Designing a minibinder against an Alphaproteobacteria toxin

The surface this binder covers is an exposed beta strand near the start of an Alphaproteobacteria bacterium toxin, together with two neighbouring helices. The starting minibinder, 94 residues long, pairs its second strand with the target's strand and lays its first helix against the helices. All structures and effects on binding described here come from computation, not from laboratory measurement.

Target sequence: MTKFNVIVSPRAKRDLKDIYAYTLQSWGEKKADSYLSNIKTSFLQLLDNPKIGRERLDVQSNLRSLHVEKHVIFYKINDSVIYVLGVLHCRMDVMNYFPSSRE

Starting binder: EVVYIIDESREDAVKEFKRLFLDRFGEKLFNPESEDTYIQISYDEDEDNRRIALYEVDEDNPNEDPSKAKLLAYGELIDLGNGRQKIRLYDVEQ

Co-folded model of the target and the binder:
Amino acid sequence: MTKFNVIVSPRAKRDLKDIYAYTLQSWGEKKADSYLSNIKTSFLQLLDNPKIGRERLDVQSNLRSLHVEKHVIFYKINDSVIYVLGVLHCRMDVMNYFPSSRE
Amino acid sequence: EVVYIIDESREDAVKEFKRLFLDRFGEKLFNPESEDTYIQISYDEDEDNRRIALYEVDEDNPNEDPSKAKLLAYGELIDLGNGRQKIRLYDVEQ
Repeated sequence: MTKFNVIVSPRAKRDLKDIYAYTLQSWGEKKADSYLSNIKTSFLQLLDNPKIGRERLDVQSNLRSLHVEKHVIFYKINDSVIYVLGVLHCRMDVMNYFPSSRE
Repeated sequence: EVVYIIDESREDAVKEFKRLFLDRFGEKLFNPESEDTYIQISYDEDEDNRRIALYEVDEDNPNEDPSKAKLLAYGELIDLGNGRQKIRLYDVEQ
């Protein structure tokens, strides 16, 4: 028996809401739905293979990133639990998004 | 409750199960009623079955008291053992 959990933070929920609103306004409902569907499918891929994302020790310890479309899912793994911390556009400065990565 | 019977390989059925679950309930990930809560996606599997559940939780601890977690959606993929798979999806909200 195998049990996995993905925890989507309040910040990540807001990121997803903002992405949908932007893509809906920019490309219309059909493309926005498809775009978000790909992002949501990536959450399920994390359940199957938590280490699929690239390690981002340059930002924080235990932080990983997974690219989907023009966005990047940032997450951490603790035991069998995956913590989704945010979903950022690939052009955003990740250091501004994760200020706790300071020394 | 929505039920699908599909005649696909188990690998393809797993992909379809995940797709159907997200198509039906995925908006709960980005249009939640509360901005301060977490969404927990739980995934259980054994040899014959796979299950996905969405919960709304107040903390980032996945093993918290079930009485504090709000079940939002549930799905099962069941191997019928005859080359077919059964997918059950239901929305727990009224």

Mutations are always in the binder, and each mutant is compared with the baseline, the best design so far.

1. Problem: Does Q40M/E45A tend to improve or spoil binding? In the binder's strand, Gln40 hydrogen-bonds to target Asn5 and touches Ile7, while Glu45 pairs backbones with target Thr2. Solution: It is predicted to do neither, and the baseline stays. Met40 touches both of the glutamine's partners and Ala45 keeps the pairing, so neither original side chain seems essential.

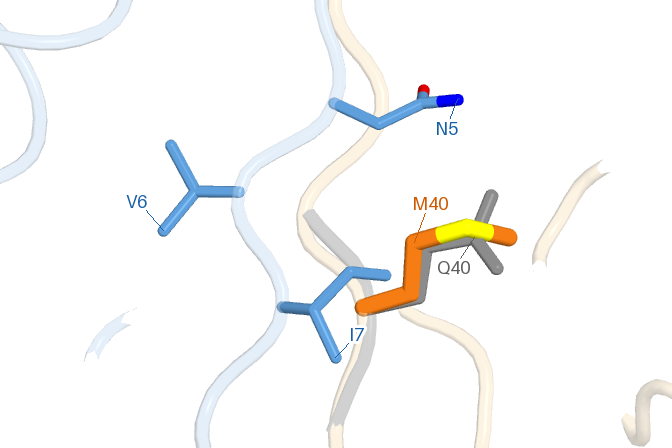
Q40M with target Asn5, Val6 and Ile7; close-ups show the old side chain in gray, the new in orange and target residues in blue. Each close-up shows one of several predicted models, with close polar atoms joined by dashes; the text counts only contacts that most of the models share.

2. Problem: Imagine the baseline carrying L29F/D36R. Helix residue Leu29 rests on target Lys40 and Phe43; loop residue Asp36 grazes target Pro10. How would affinity compare? Solution: Predicted affinity is lower. Phe29 trades target Lys40 for Val8 and Leu16, Arg36 remains peripheral, and the pairing with target Thr2 disappears. The larger ring may unsettle the fit.

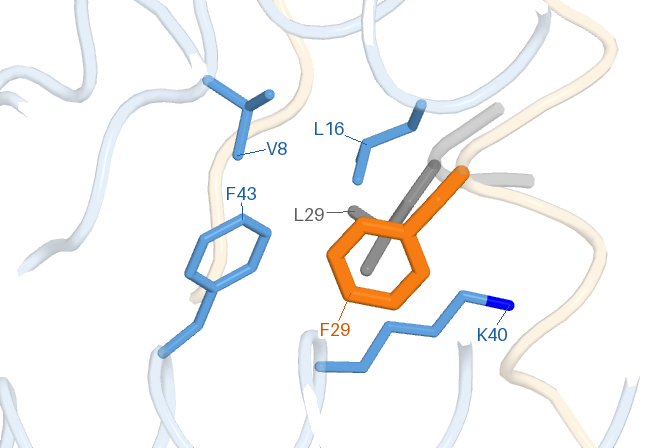
L29F with target Val8, Leu16, Lys40 and Phe43.

3. Problem: Is binding increased, decreased or unchanged by I41Q? Strand residue Ile41 pairs backbones with target Val6 and nestles against Val6 and Leu47. Solution: Greatly decreased, in the prediction. The binder shifts, with Gln41 pairing with target Phe4, touching Leu47 and hydrogen-bonding to Asp48. A polar amide probably suits the original hydrophobic site poorly.

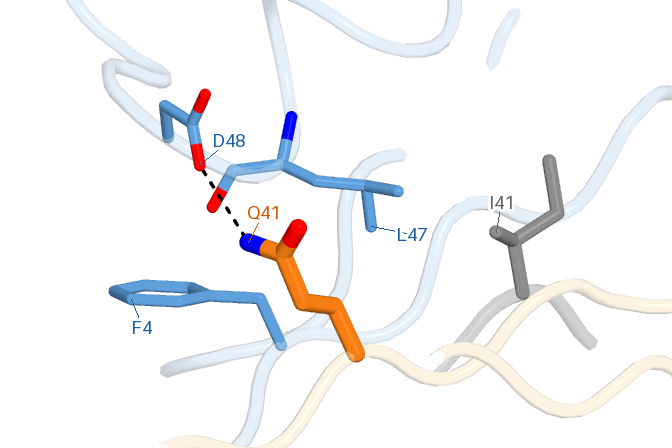
I41Q with target Phe4, Leu47 and Asp48, the old binder overlaid on the mutant's pose.

4. Problem: Would F30M/D44F help or harm binding? Helix residue Phe30 contacts target Leu16, and strand residue Asp44 contacts target Lys3. Solution: It is predicted to help, and becomes the baseline. Met30 reaches target Leu16, Lys17, Tyr20 and Leu36, while Phe44 stays against target Lys3. Flexible methionine may fit better between the helices, though either mutation could be responsible.

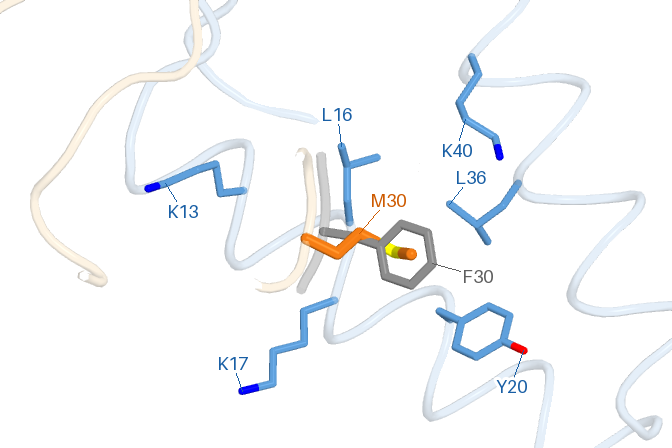
F30M with target Leu16, Lys17, Tyr20 and Leu36.

5. Problem: Suppose we make T37W/Y43D. Loop residue Thr37 hydrogen-bonds to target Lys13; strand residue Tyr43 pairs with target Phe4 and touches Phe4 and Leu47. Where does affinity go? Solution: Far lower, as modelled. Trp37 keeps only the backbone bond. Asp43 loses its pairing and sits near target Asp48, where like charges probably repel.

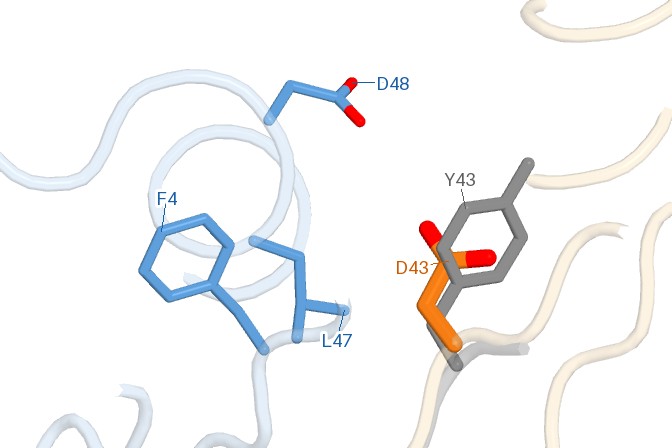
Y43D with target Phe4, Leu47 and Asp48.

6. Problem: How would you classify the effect of K18S/I39Y? Helix residue Lys18 touches target Leu44 and salt-bridges to Asp48; strand residue Ile39 pairs with target Val8 and contacts Val8 and Lys13. Solution: Predicted binding is decreased. Tyr39 retains those contacts, but Ser18 loses the salt bridge. The missing charge or tyrosine's bulk could explain it.

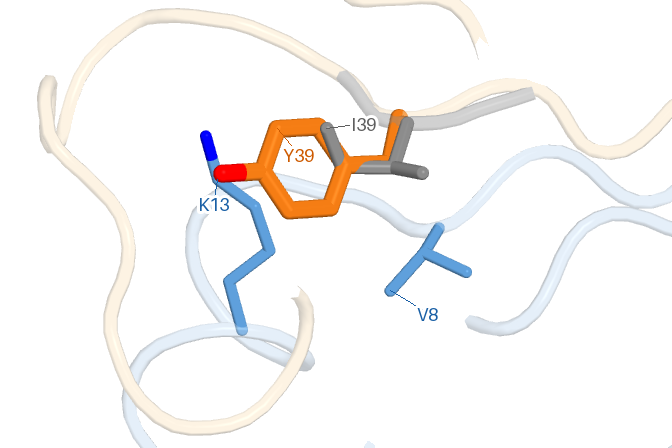
I39Y with target Val8 and Lys13.

7. Problem: Does Y43L improve or spoil binding? Binder Tyr43 pairs with target Phe4 and lies against Phe4 and Leu47. Solution: It improves predicted binding and is carried forward. Leu43 keeps the pairing and the contact with target Leu47, while the binder's helix gains contacts with target Lys40 and Thr41. A smaller hydrophobic side chain may let that helix settle.

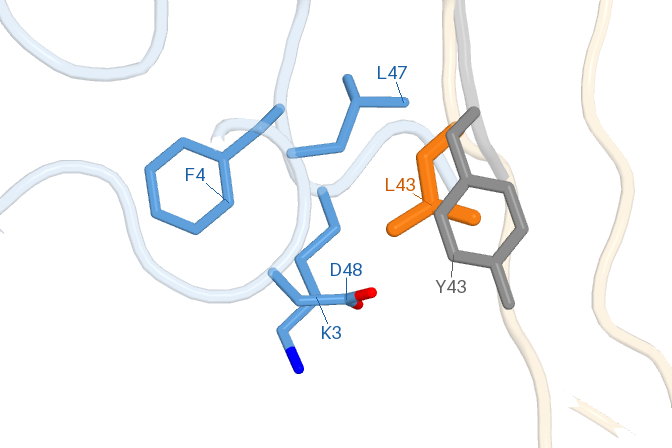
Y43L with target Lys3, Phe4, Leu47 and Asp48.

8. Problem: Picture a mutant with L29I/I41K. Binder Leu29 touches target Lys40; binder Ile41 pairs with target Val6 and sits among Val6, Phe43 and Leu44. How does affinity compare? Solution: It is predicted to be far lower. The binder cannot be placed reliably, so its new contacts are unknown. As with glutamine, a polar group at this hydrophobic site is the likely cause.

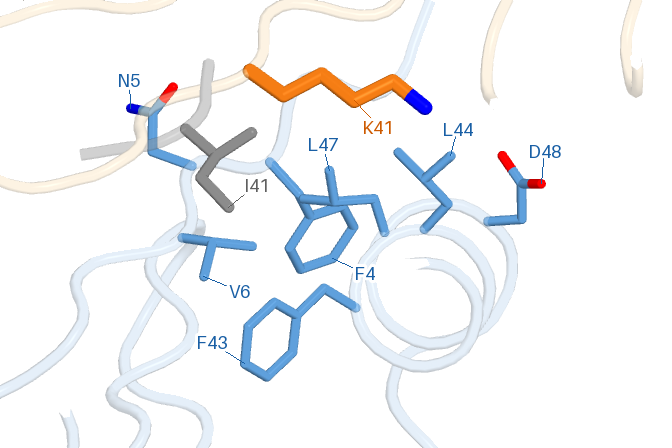
I41K with target Val6, Phe43, Leu44 and Leu47.

9. Problem: Does F44L/R51S increase binding, decrease it or leave it unchanged? Binder Phe44 rests on target Met1, which Arg51, in the binder's third strand, only brushes. Solution: Computed binding is decreased. The new leucine merely skims target Met1 and Lys3, and Ser51 makes no lasting contact, perhaps loosening this end of the interface.

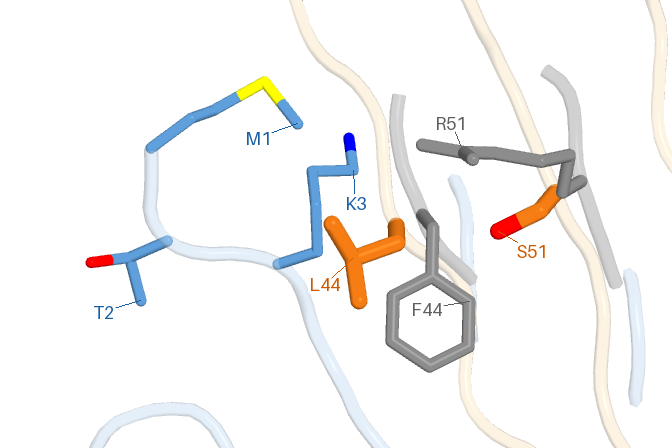
F44L/R51S with target Met1, Thr2 and Lys3.

10. Problem: Is S42V/N63L likely to help or hurt? Strand residue Ser42 hydrogen-bonds to target Asn5; loop residue Asn63 has no consistent target partner. Solution: It hurts predicted binding. Val42 touches target Lys3 but loses the hydrogen bond, a possible cost, and Leu63 remains unengaged.

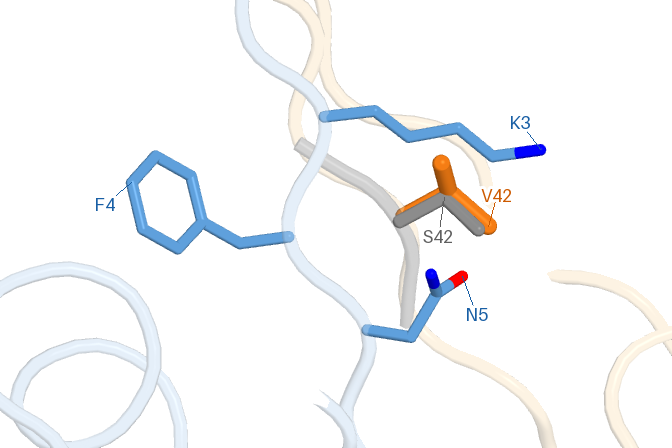
S42V with target Lys3, Phe4 and Asn5.

11. Problem: Imagine E35D/L43F. Loop residue Glu35 brushes target Pro10, Lys13, Arg14 and Lys17; binder Leu43 pairs with target Phe4 and touches Leu47. What happens to affinity? Solution: It is expected to fall. Asp35 stays marginal. The new phenylalanine loses target Leu47, and binder Arg50 loses its salt bridge to target Asp48, suggesting that the ring fits awkwardly.

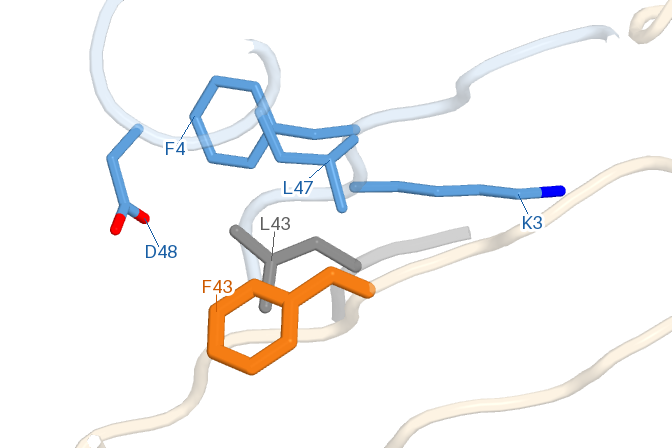
L43F with target Lys3, Phe4, Leu47 and Asp48.

12. Problem: Binder Ser42 hydrogen-bonds to target Asn5. Is binding increased, decreased or unchanged by S42T? Solution: Decreased, by prediction. Thr42 keeps the bond and touches target Lys3, but binder Ile41 loses target Leu44 and the Arg50 salt bridge goes. Threonine and valine both branch beside the backbone, so shape may matter here beyond hydrogen bonding.

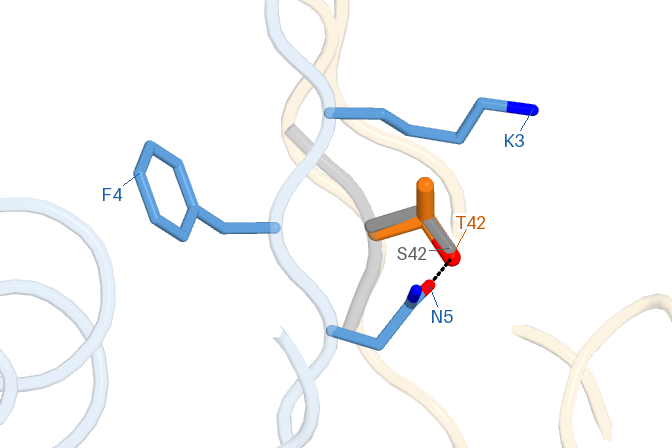
S42T with target Lys3, Phe4 and Asn5.

13. Problem: Would R19E/L43F improve or spoil binding? Helix residue Arg19 lacks a stable target contact; binder Leu43 pairs with target Phe4 and meets Leu47. Solution: It spoils predicted binding. Glu19 grazes target Leu44, the phenylalanine again loses target Leu47, and the helix contacts rearrange. The repetition casts suspicion on the ring without isolating it.

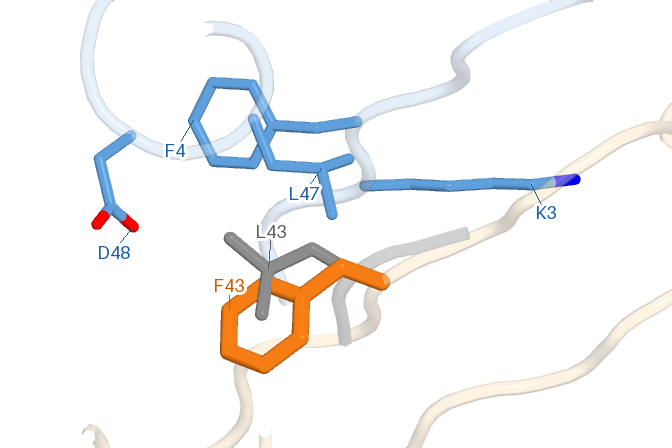
L43F beside target Lys3, Phe4, Leu47 and Asp48.

14. Problem: Consider L22V/I39L. Helix residue Leu22 lies on target Lys40, Thr41 and Leu44; binder Ile39 engages target Val8 and Lys13. How would affinity compare? Solution: Predicted affinity is comparable, and the baseline stays. Both replacements keep these contacts, and Val22 adds target Ser37. Similar aliphatic side chains appear tolerated.

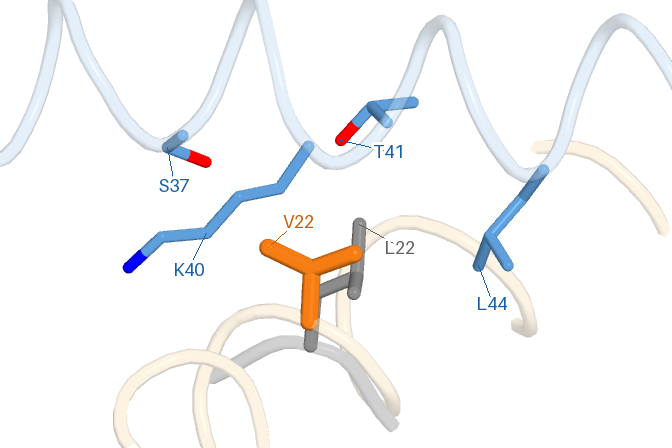
L22V with target Ser37, Lys40, Thr41 and Leu44.

15. Problem: How would you classify K18F/L22Y? Binder Lys18 touches target Leu44 and bridges to Asp48; binder Leu22 covers target Lys40, Thr41 and Leu44. Solution: Modelled binding is greatly decreased. Both rings keep the packing partners, but the salt bridge vanishes and binder Ile41 loses target Leu44. Lost charge and added bulk may both contribute.

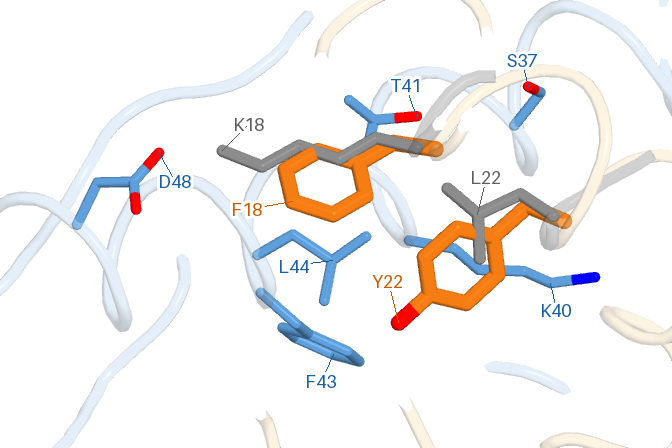
K18F/L22Y with target Lys40, Thr41, Leu44 and Asp48.

16. Problem: Does P32Q/E45Y help or harm? Loop residue Pro32 leans on target Lys13, and binder Glu45 now only skims target Met1. Solution: It harms predicted binding. Gln32 moves to target Lys17, and Tyr45 pairs with target Thr2 and touches Phe4. The binder's helix, however, loses contacts with target Lys40 and Thr41, which may outweigh those gains.

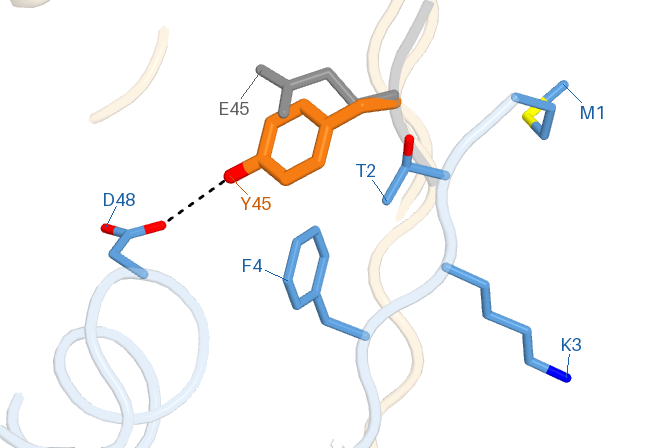
E45Y with target Met1, Thr2 and Phe4.

17. Problem: Suppose the baseline carries K18R/F44V. Binder Lys18 meets target Leu44 and Asp48, and binder Phe44 rests on target Met1. How does affinity compare? Solution: Predicted affinity is higher, and this becomes the baseline. Arg18 preserves the packing and salt bridge, while Val44 touches target Met1 and Lys3. Arginine's reach or valine's preference for strands could be responsible.

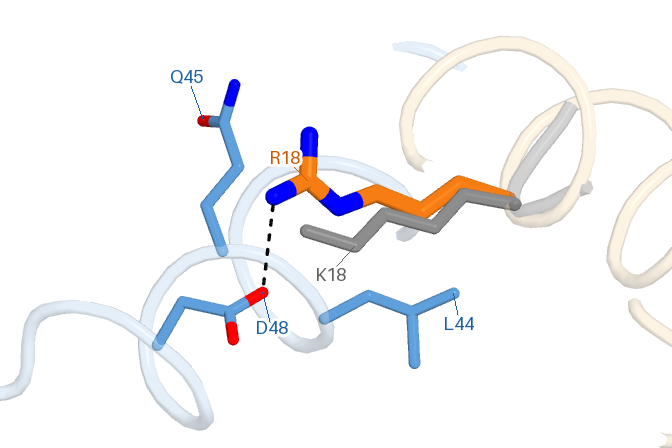
K18R with target Leu44, Gln45 and Asp48.

18. Problem: Is binding increased, decreased or unchanged by L22M/L43F? Binder Leu22 covers target Lys40, Thr41 and Leu44; binder Leu43 pairs with target Phe4 and touches Leu47. Solution: Greatly decreased, as computed. The ring contacts target Phe4 and Leu47, but Met22 retains only target Leu44, which binder Ile41 loses. Poorer packing along that target helix is a plausible cause.

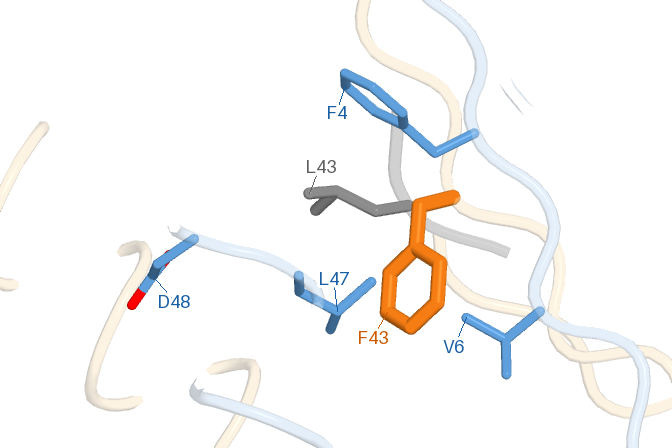
L43F with target Phe4, Val6, Leu47 and Asp48.

19. Problem: Binder Glu35 now forms a salt bridge with target Lys17. Does E35P improve or spoil binding? Solution: Seemingly neither, in the prediction, so the baseline stays. Pro35 only brushes target Pro10 and Lys13, suggesting that this loop's salt bridge adds little.

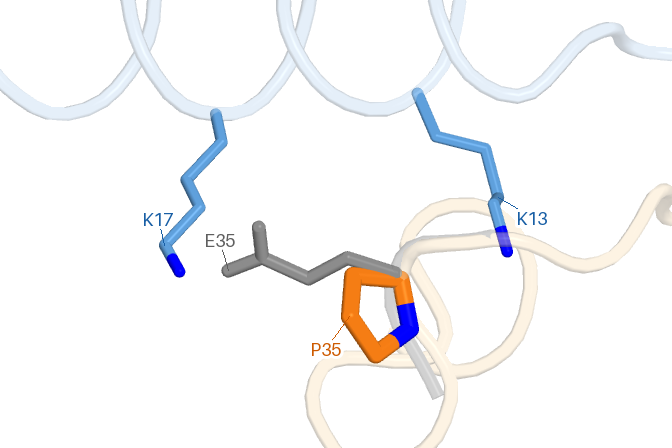
E35P with target Lys13 and Lys17.

The best design carries K18R/F30M/Y43L/D44V and is predicted to bind far better than the start.

Final binder: EVVYIIDESREDAVKEFRRLFLDRFGEKLMNPESEDTYIQISLVEDEDNRRIALYEVDEDNPNEDPSKAKLLAYGELIDLGNGRQKIRLYDVEQ

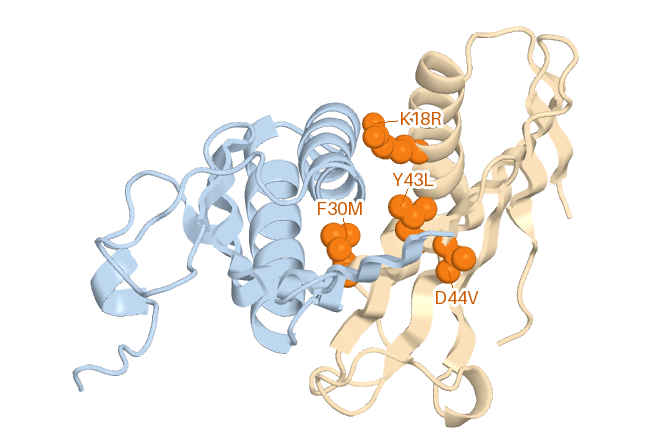
The final complex, with the target pale blue, the binder pale orange and side chains that differ from the start as orange spheres.

What, then, does this target want? The predictions favor a binder strand whose positions 39, 41, 43 and 45 pair backbones with target Val8, Val6, Phe4 and Thr2. The clearest side-chain preferences, each isolated by a single mutation, are hydrophobic Ile41 among target Val6, Phe43 and Leu44, small Ser42 bonding to target Asn5, and Leu43 against target Leu47. Paired mutations suggest a positive residue at binder position 18 facing target Asp48, a compact aliphatic one at 22, methionine at 30 between the target helices, and valine at 44.

On the binder, the predictions disfavor polar or charged residues at 41 and beta branching at 42. Less certainly, they disfavor aromatic or acidic residues at 43, longer side chains at 22 and loss of the charge at 18.